The starting design is a 124-residue nanobody modelled against a peptidase S26 domain-containing protein from Actinomycetota, with its CDR3 loop lying along one of the target's strands.

Target sequence: MGRSAMGRRYATVLVEGRSMLPTYSPGDWLMARWGSYRLSTSTNWSAWILRSSTVKVGDVVVIERPEQPGVKYVKRISEIKGDSNQIFVLSDNPEGTDSRQWGWLPAISIVAKITGRVKRAR

Starting nanobody: EVQLVESGGGVVQPGRSLRLSCAASGFTISKYDMHWVRQAPGKGLEWIGNIDKDGKTDYNPSLKSLVTISRDDSTNTLYLQMNSLRAEDTAIYYCARDDGPGVDSSDIRVMDYWGKGTLVTVSS

This is the structural model for those sequences.
């Protein structure tokens, strides 16, 4: 499937959920880089090979859980278990649903990395 | 290939009405949720509203009384009717396709295809 004219692996997303408050609010526009991501847990990674295709603790990602196909969440990576290829994700909103309810997620749950904010409309 | 082409922009006087069109090709618009989004000079993107696969519309609450979205399936064309235009409505207006069927529980909507935009200038 093709993407917007601005980039082949990038898509603009509209935030509808409240789980990333106060960092992101409903109505915010974000840029996301879609694709598969590897976990950056160690000094074993070659920086030039893996820089654009890895995620680390603190990154904001789009999650699609195998149990909920089609449902996409925005979460922050809180912890990585590299040996089992798993992540623990948190909502920035303390009342959001996240790994505190779901437990650890397989890395294949990551479908995009949030690369930045597109300017909010007034 | 998927294409969206907006038209109908131009210079209009305050208080007037304007209808924008978005011609879609490469897909059937009635199979997707379709959105209108605008960007005023120096400002961010502002969601105007959408029309879903069933023809139901939803609007930005701040614009709801001023805009109407409709769709003509026979011409594969999306429309935005704007009334009582003000200088603050000066913007580039885009149509965008939602990446797939709506999934109500999602935190986000993904806009996978955008048109090039059409400029509306509201000036006396």
């Amino acid at each position: 499937m093709g993407r917007s004219a601005m980039g082949r692996r990038y898509a603009t997303v509209l935030v509808e959920g409240r789980s990333m408050l106060p960092t992101y609010s409903p109505g915010d526009w974000l840029m996301a880089r879609w694709g598969s991501y590897r976990l950056s847990t160690s000094t074993n990674w070659s920086a030039w090979i893996l820089r654009s295709s890895t995620v680390k603790v603190g990154d904001v990602v789009v999650i699609e859980r195998p149990e909920q196909p089609g449902v996409k969440y925005v979460k922050r990576i809180s912890e990585i278990k590299g040996d089992s290829n798993q992540i623990f994700v948190l909502s920035d909103n303390p009342e959001g649903t996240d790994s505190r309810q779901w437990g650890w997620l397989p890395a294949i749950s990551i479908v995009a990395k949030i690369t930045g904010r597109v300017k909010r409309a007034r | 290939e998927v294409q969206l082409v907006e038209s109908g922009g131009g210079v209009v006087q305050p208080g007037r009405s304007l209808r924008l069109s978005c011609a879609a090709s490469g897909f059937t618009i009635s199979k997707y949720d379709m959105h209108w989004v605008r960007q005023a000079p120096g400002k961010g993107l502002e969601w105007i509203g959408n029309i879903d696969k069933d023809g139901k519309t939803d609007y930005n609450p701040s614009l709801k009384s001023l805009v109407t979205i409709s769709r003509d399936d026979s011409t594969n064309t999306l429309y935005l009717q704007m009334n009582s235009l003000r200088a603050e409505d000066t913007a580039i207006y885009y149509c965008a396709r939602d990446d797939g069927p709506g999934v109500d529980s999602s935190d986000i909507r993904v806009m996978d295809y955008w048109g090039k935009g059409t400029l509306v200038t509201v000036s006396s």

Residues are numbered sequentially along each chain, not by an antibody scheme. In CDR3, D107, R109 and M111 form backbone hydrogen bonds with the target between T12 and G17, while I108 and V110 rest on hydrophobic side chains. From the nanobody's framework, V37, L45 and W114 gather around target W29, and W47 meets target L14.

All structures here are computed, and so is every verdict on whether an edit strengthens, weakens or maintains binding; nothing is measured.

## R109Y

What happens when R109Y replaces an arginine in CDR3 with tyrosine?

The variant is predicted to bind far worse than the starting design. R109 pairs its backbone with target L14 and lays its side chain against target E16, forming a salt bridge. Tyrosine cannot supply that positive charge, which may explain the loss, though the variant has no reliable pose to inspect.

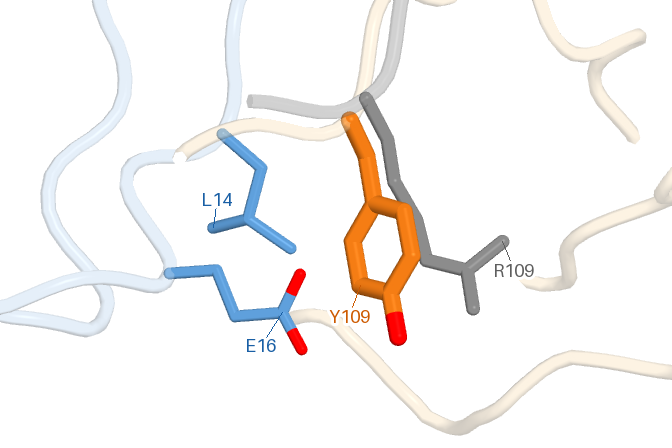
R109Y is shown with the old side chain in gray, the new one in orange, and target L14 and E16 in blue. Here and below, any dashes link polar atoms that lie close in one sampled model; the description keeps to bonds found in a majority of the models.

## R97Y

How does the same exchange fare at the base of CDR3, as R97Y?

It is predicted to be strongly deleterious, so the starting design stays. R97 has no consistent contact with the target, and the variant cannot be placed with confidence. The contacts offer no explanation, although the arginine might help shape the loop.

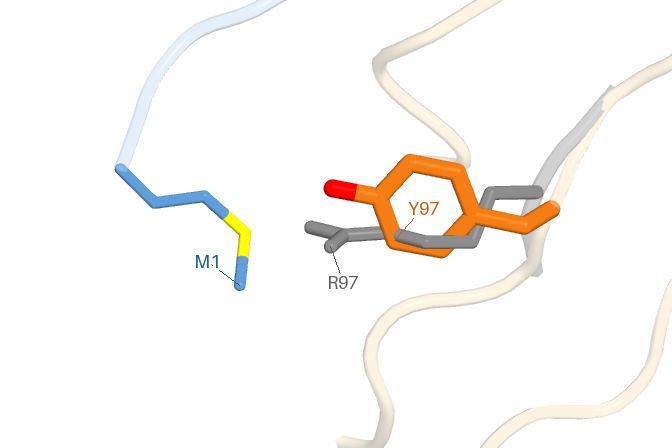
R97Y is shown with target M1, with the variant laid onto the earlier design's pose.

## R109S

What does a small polar side chain do in R109S?

This edit is predicted to diminish binding sharply, and no dependable pose emerges. Serine fares badly just as tyrosine does, so bulk alone is an unlikely cause. Both give up the charge that pairs with target E16.

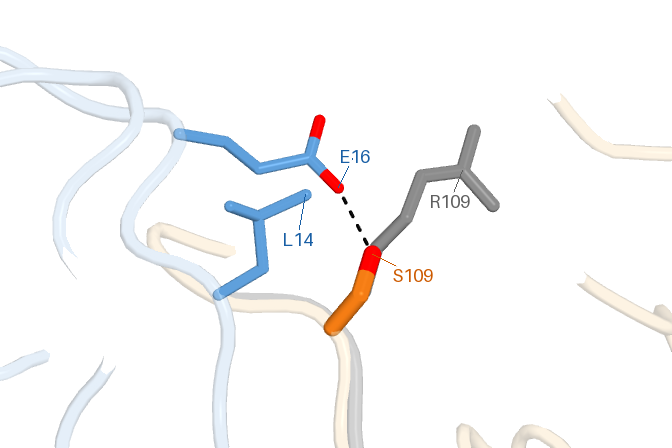
R109S is shown beside target L14 and E16.

## D52N and S105G

What comes of pairing D52N in CDR2 with S105G in CDR3?

The modelled interface improves greatly. This becomes the best design so far, and both edits are carried forward. Binder position 52 makes no lasting target contact before or after. S105 grazes target V71, while G105 brushes both V71 and Y73, and nearby binder D107 gains packing against target G17.

Glycine may let the loop settle more comfortably, and asparagine removes a negative charge. The contact changes are modest for so large a gain, however, and neither edit can be credited alone.

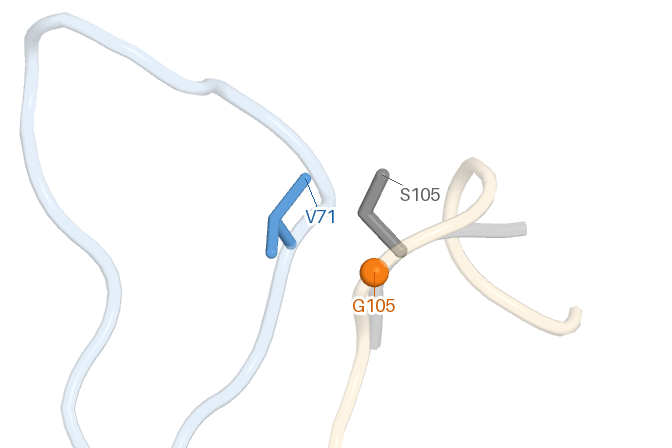
S105G is shown beside target V71.

## R109Y on the updated design

How does R109Y behave with N52 and G105 in place?

It is again predicted to bind much worse, and is set aside. The arginine still forms its salt bridge with target E16 in the best design so far, whereas the tyrosine variant has no trustworthy placement. The two retained edits apparently do not make that pairing dispensable.

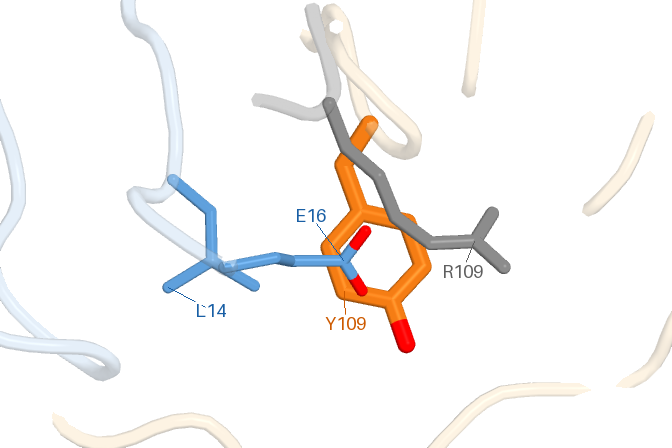
R109Y is shown with target L14 and E16, with the variant superimposed on the earlier design's pose.

## D107S and Y113H

What is the effect of making D107S and Y113H together in CDR3?

The modelled interface deteriorates severely, leaving the pose uncertain. Binder D107 makes backbone hydrogen bonds with target E16, G17 and K72, and also bonds to target S19 and the backbone of V74. Binder Y113 has no regular partner on the target. Serine may be too short to maintain the aspartate's network, but this variant cannot separate the two edits.

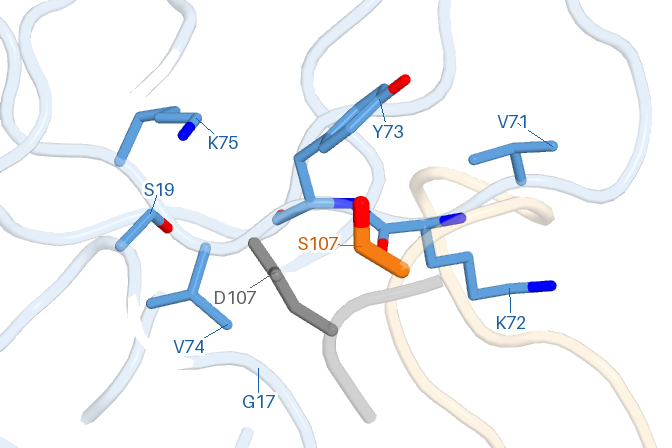
D107S is overlaid on the earlier design's pose, among target residues including G17, S19, K72 and V74.

## I108V

Does trimming one carbon from a CDR3 side chain, with I108V, change anything?

The variant is predicted to bind worse and is not kept. I108 nestles among target V13, L14, W34, V62 and K72. Valine keeps V13 and K72 and picks up V74, but loses the rest. Elsewhere, binder D107 gains a salt bridge with target K75, and binder V110 reaches target K72. These gains seem not to make up for filling a largely hydrophobic hollow less completely.

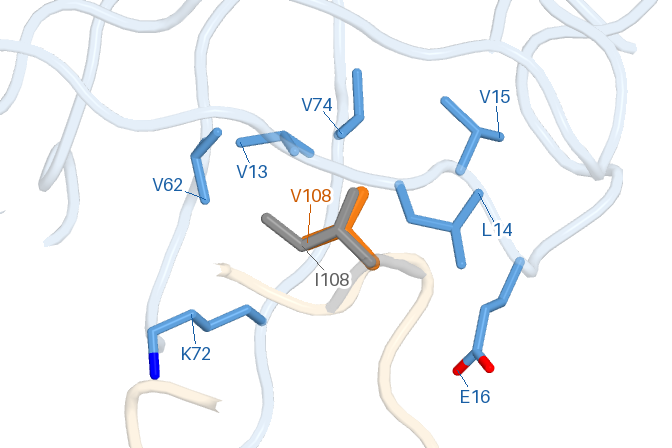
I108V is shown among target residues including V13, L14, V62, K72 and V74.

## D104G and R109Y

What if R109Y is accompanied by another CDR3 edit, D104G?

The pair is predicted to be highly deleterious. Binder position 104 only skims target V71, whether as aspartate or glycine. Y109 keeps the backbone bond to target L14, lies against L14 and E16, and hydrogen-bonds to E16, but the salt bridge is gone. Binder D107 also loses its packing on target G17, while binder I108 gains target V74.

A neutral hydrogen bond appears to be a poor substitute for the charge pair, though D104G may contribute too.

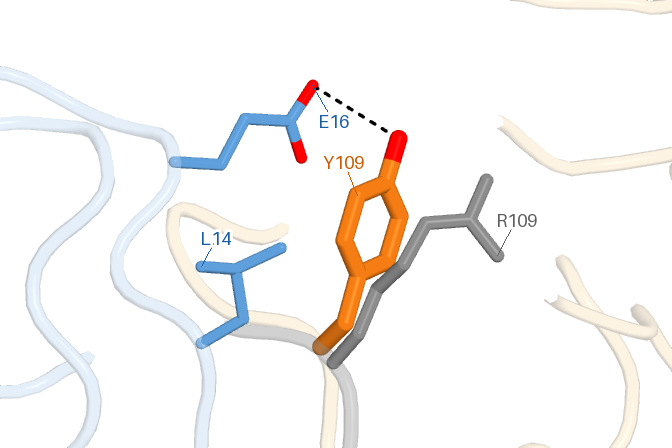
R109Y is shown next to target L14 and E16.

## V110Y

How does the design respond when V110Y puts an aromatic ring in CDR3?

Predicted binding diminishes steeply. V110 sits against target V13 and W34, and tyrosine keeps both while adding A11. Meanwhile, binder I108 loses its contact with target L14. The larger ring may crowd the loop's fit along the strand, but the contacts only partly account for such a drop.

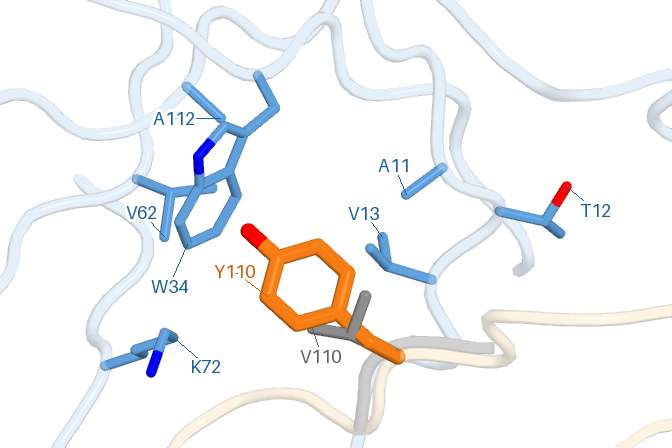
V110Y is shown with target residues including A11, V13 and W34.

## D107M

What follows when D107M exchanges a CDR3 aspartate for methionine?

The variant is predicted to bind far worse. Methionine preserves the backbone bonds to target E16, G17 and K72 and still touches G17 and Y73, but the hydrogen bonds to S19 and the V74 backbone disappear. The pose shifts, with binder I108 trading target L14 for V74 and binder V110 leaving target V13.

This target site probably needs a compact hydrogen-bond acceptor with aspartate's reach, a reading that also fits the variant containing D107S.

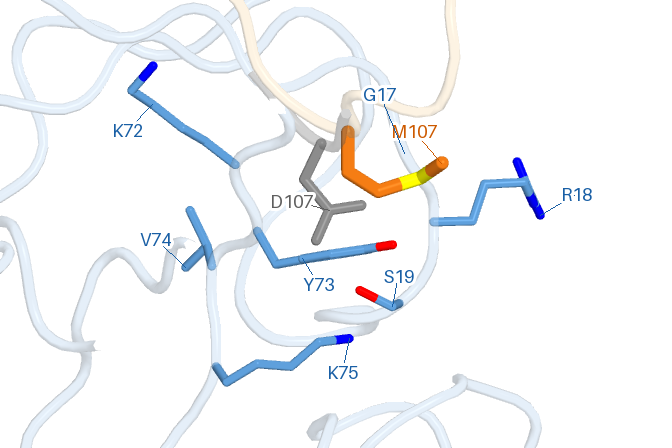
D107M is shown among target residues including G17, S19, Y73 and V74.

## D112N

What does D112N, which turns an acid into an amide late in CDR3, do to the design?

It is predicted to be very deleterious, and the variant finds no convincing pose. D112 makes only glancing contact with target R3, too little to explain the result. Since asparagine is nearly the same size, the negative charge may be what matters, either near the target's arginines or within the nanobody's own loop.

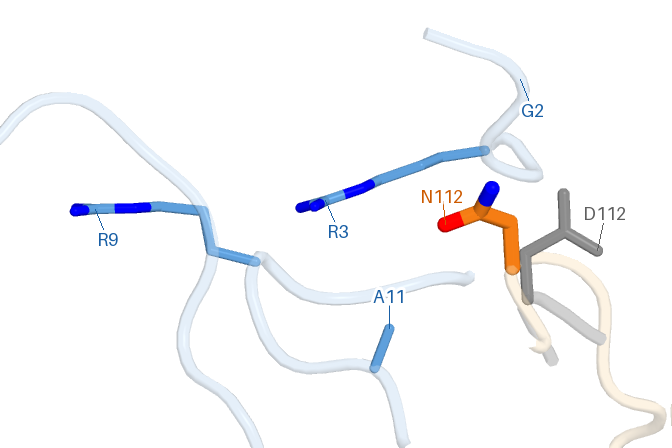
D112N is shown with target G2, R3, R9 and A11.

## I108V and R109Y

How do the neighbouring edits I108V and R109Y act in combination?

Together they are predicted to diminish binding greatly, and the new contacts cannot be read reliably. Each is unfavorable alone, and neither rescues the other. The variant plausibly gives up both the fuller packing near target V62 and the salt bridge to target E16.

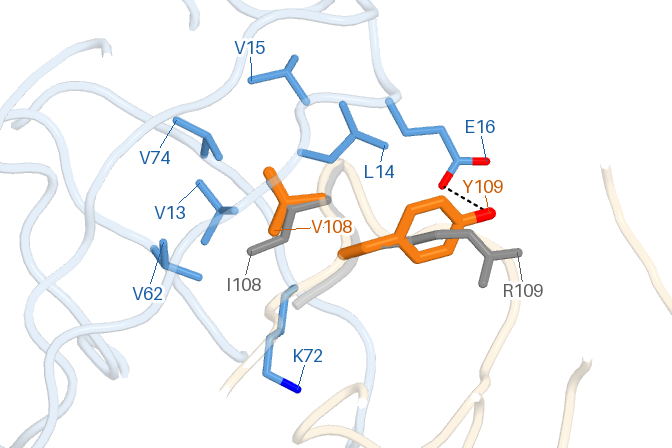
I108V and R109Y are shown with target residues including V13, L14, E16 and V62.

## D112T

How does threonine compare with aspartate in D112T?

The modelled interface deteriorates markedly, with no well-defined pose. Again, the aspartate's faint contact with target R3 explains little. Threonine and asparagine differ in shape but are both uncharged, which supports the inference that the carboxylate is useful here.

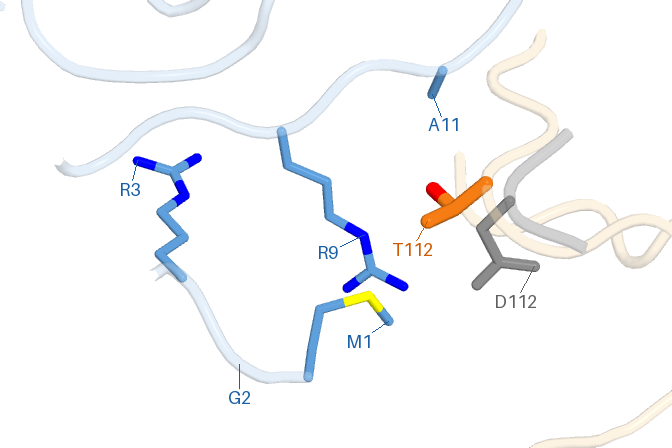
D112T is shown with target residues including R3, R9 and A11.

## D54L and R109Y

What happens when D54L in CDR2 joins R109Y?

This variant is predicted to bind much worse than the best design so far, and its position on the target is unresolved. Binder D54 has no persistent target contact. R109Y, which removes the charge facing target E16, causes a large loss by itself, so the effect of D54L remains unknown.

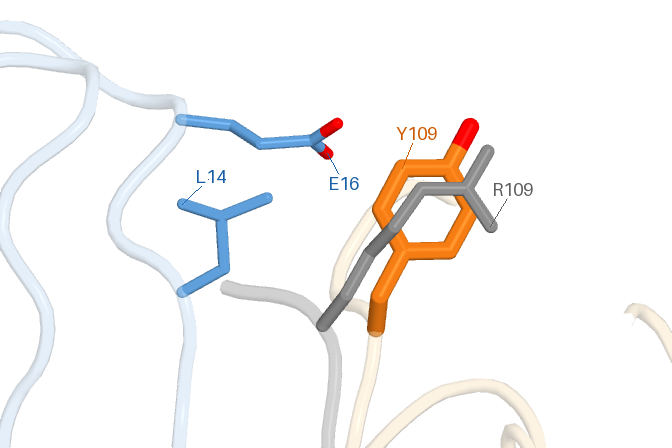
R109Y is shown near target L14 and E16, with the variant placed onto the earlier design's pose.

## D99I

What results when D99I replaces an acid early in CDR3 with isoleucine?

The edit is predicted to boost binding, and it is kept. D99 has no stable target contact, whereas I99 packs against target W34. A branched hydrophobic side chain suits the tryptophan ring, which likely explains the gain.

Other contacts adjust as well. Binder W114 adds a hydrogen bond to target T12, binder I108 exchanges target L14 for V74, and binder D107 loses its packing on target G17 while keeping its hydrogen bonds.

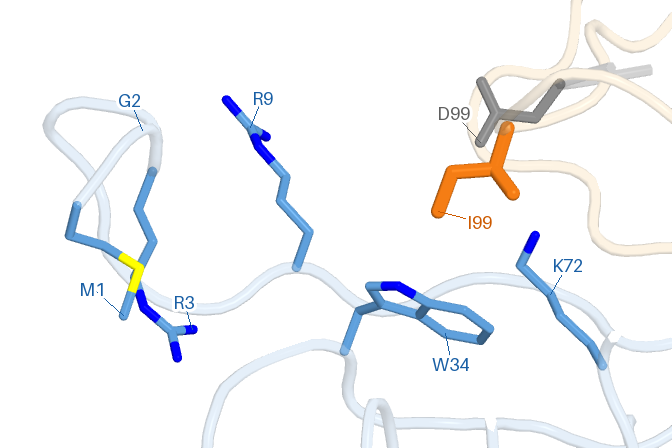
D99I is shown with target residues including R3, R9, W34 and K72.

## The resulting design

The best design overall carries D52N, D99I and S105G. It has a confidently modelled interface and is predicted to bind far better than the starting design.

Final nanobody: EVQLVESGGGVVQPGRSLRLSCAASGFTISKYDMHWVRQAPGKGLEWIGNINKDGKTDYNPSLKSLVTISRDDSTNTLYLQMNSLRAEDTAIYYCARDIGPGVDGSDIRVMDYWGKGTLVTVSS

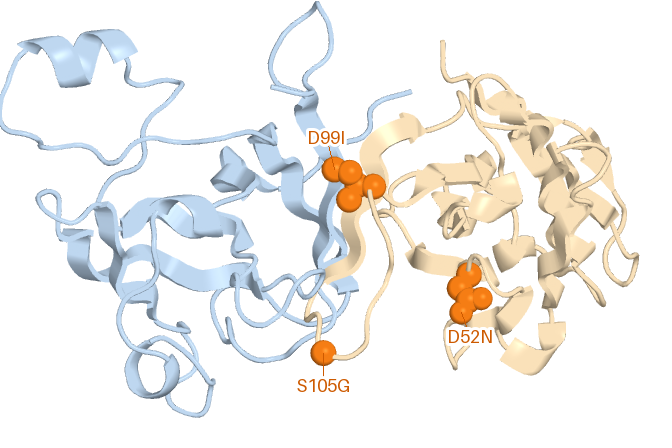
The whole final complex is shown with the target in pale blue, the binder in pale orange, and the side chains that differ from the start as orange spheres.

What, then, does this target want from a binder?

The predictions favor a CDR3 that pairs its backbone with the target from T12 to G17 and presents closely matched side chains. These are aspartate at binder position 107 for target S19 and the V74 backbone, isoleucine at 108 for the hollow around target V13 and V62, and arginine at 109 for target E16. Target W34 is well served by a compact valine at binder position 110 and an isoleucine at 99.

Binder M111 and framework V37, L45, W47 and W114 cover the hydrophobic surface around target L14 and W29, though no variant tests them. Binder N52 and G105 are favored as a pair.

The predictions argue against removing the charge at binder position 107 or 109, shortening 108, or placing a bulky tyrosine at 110. They also favor keeping binder R97 and D112, whose replacement is costly even though they make little or no contact with the target.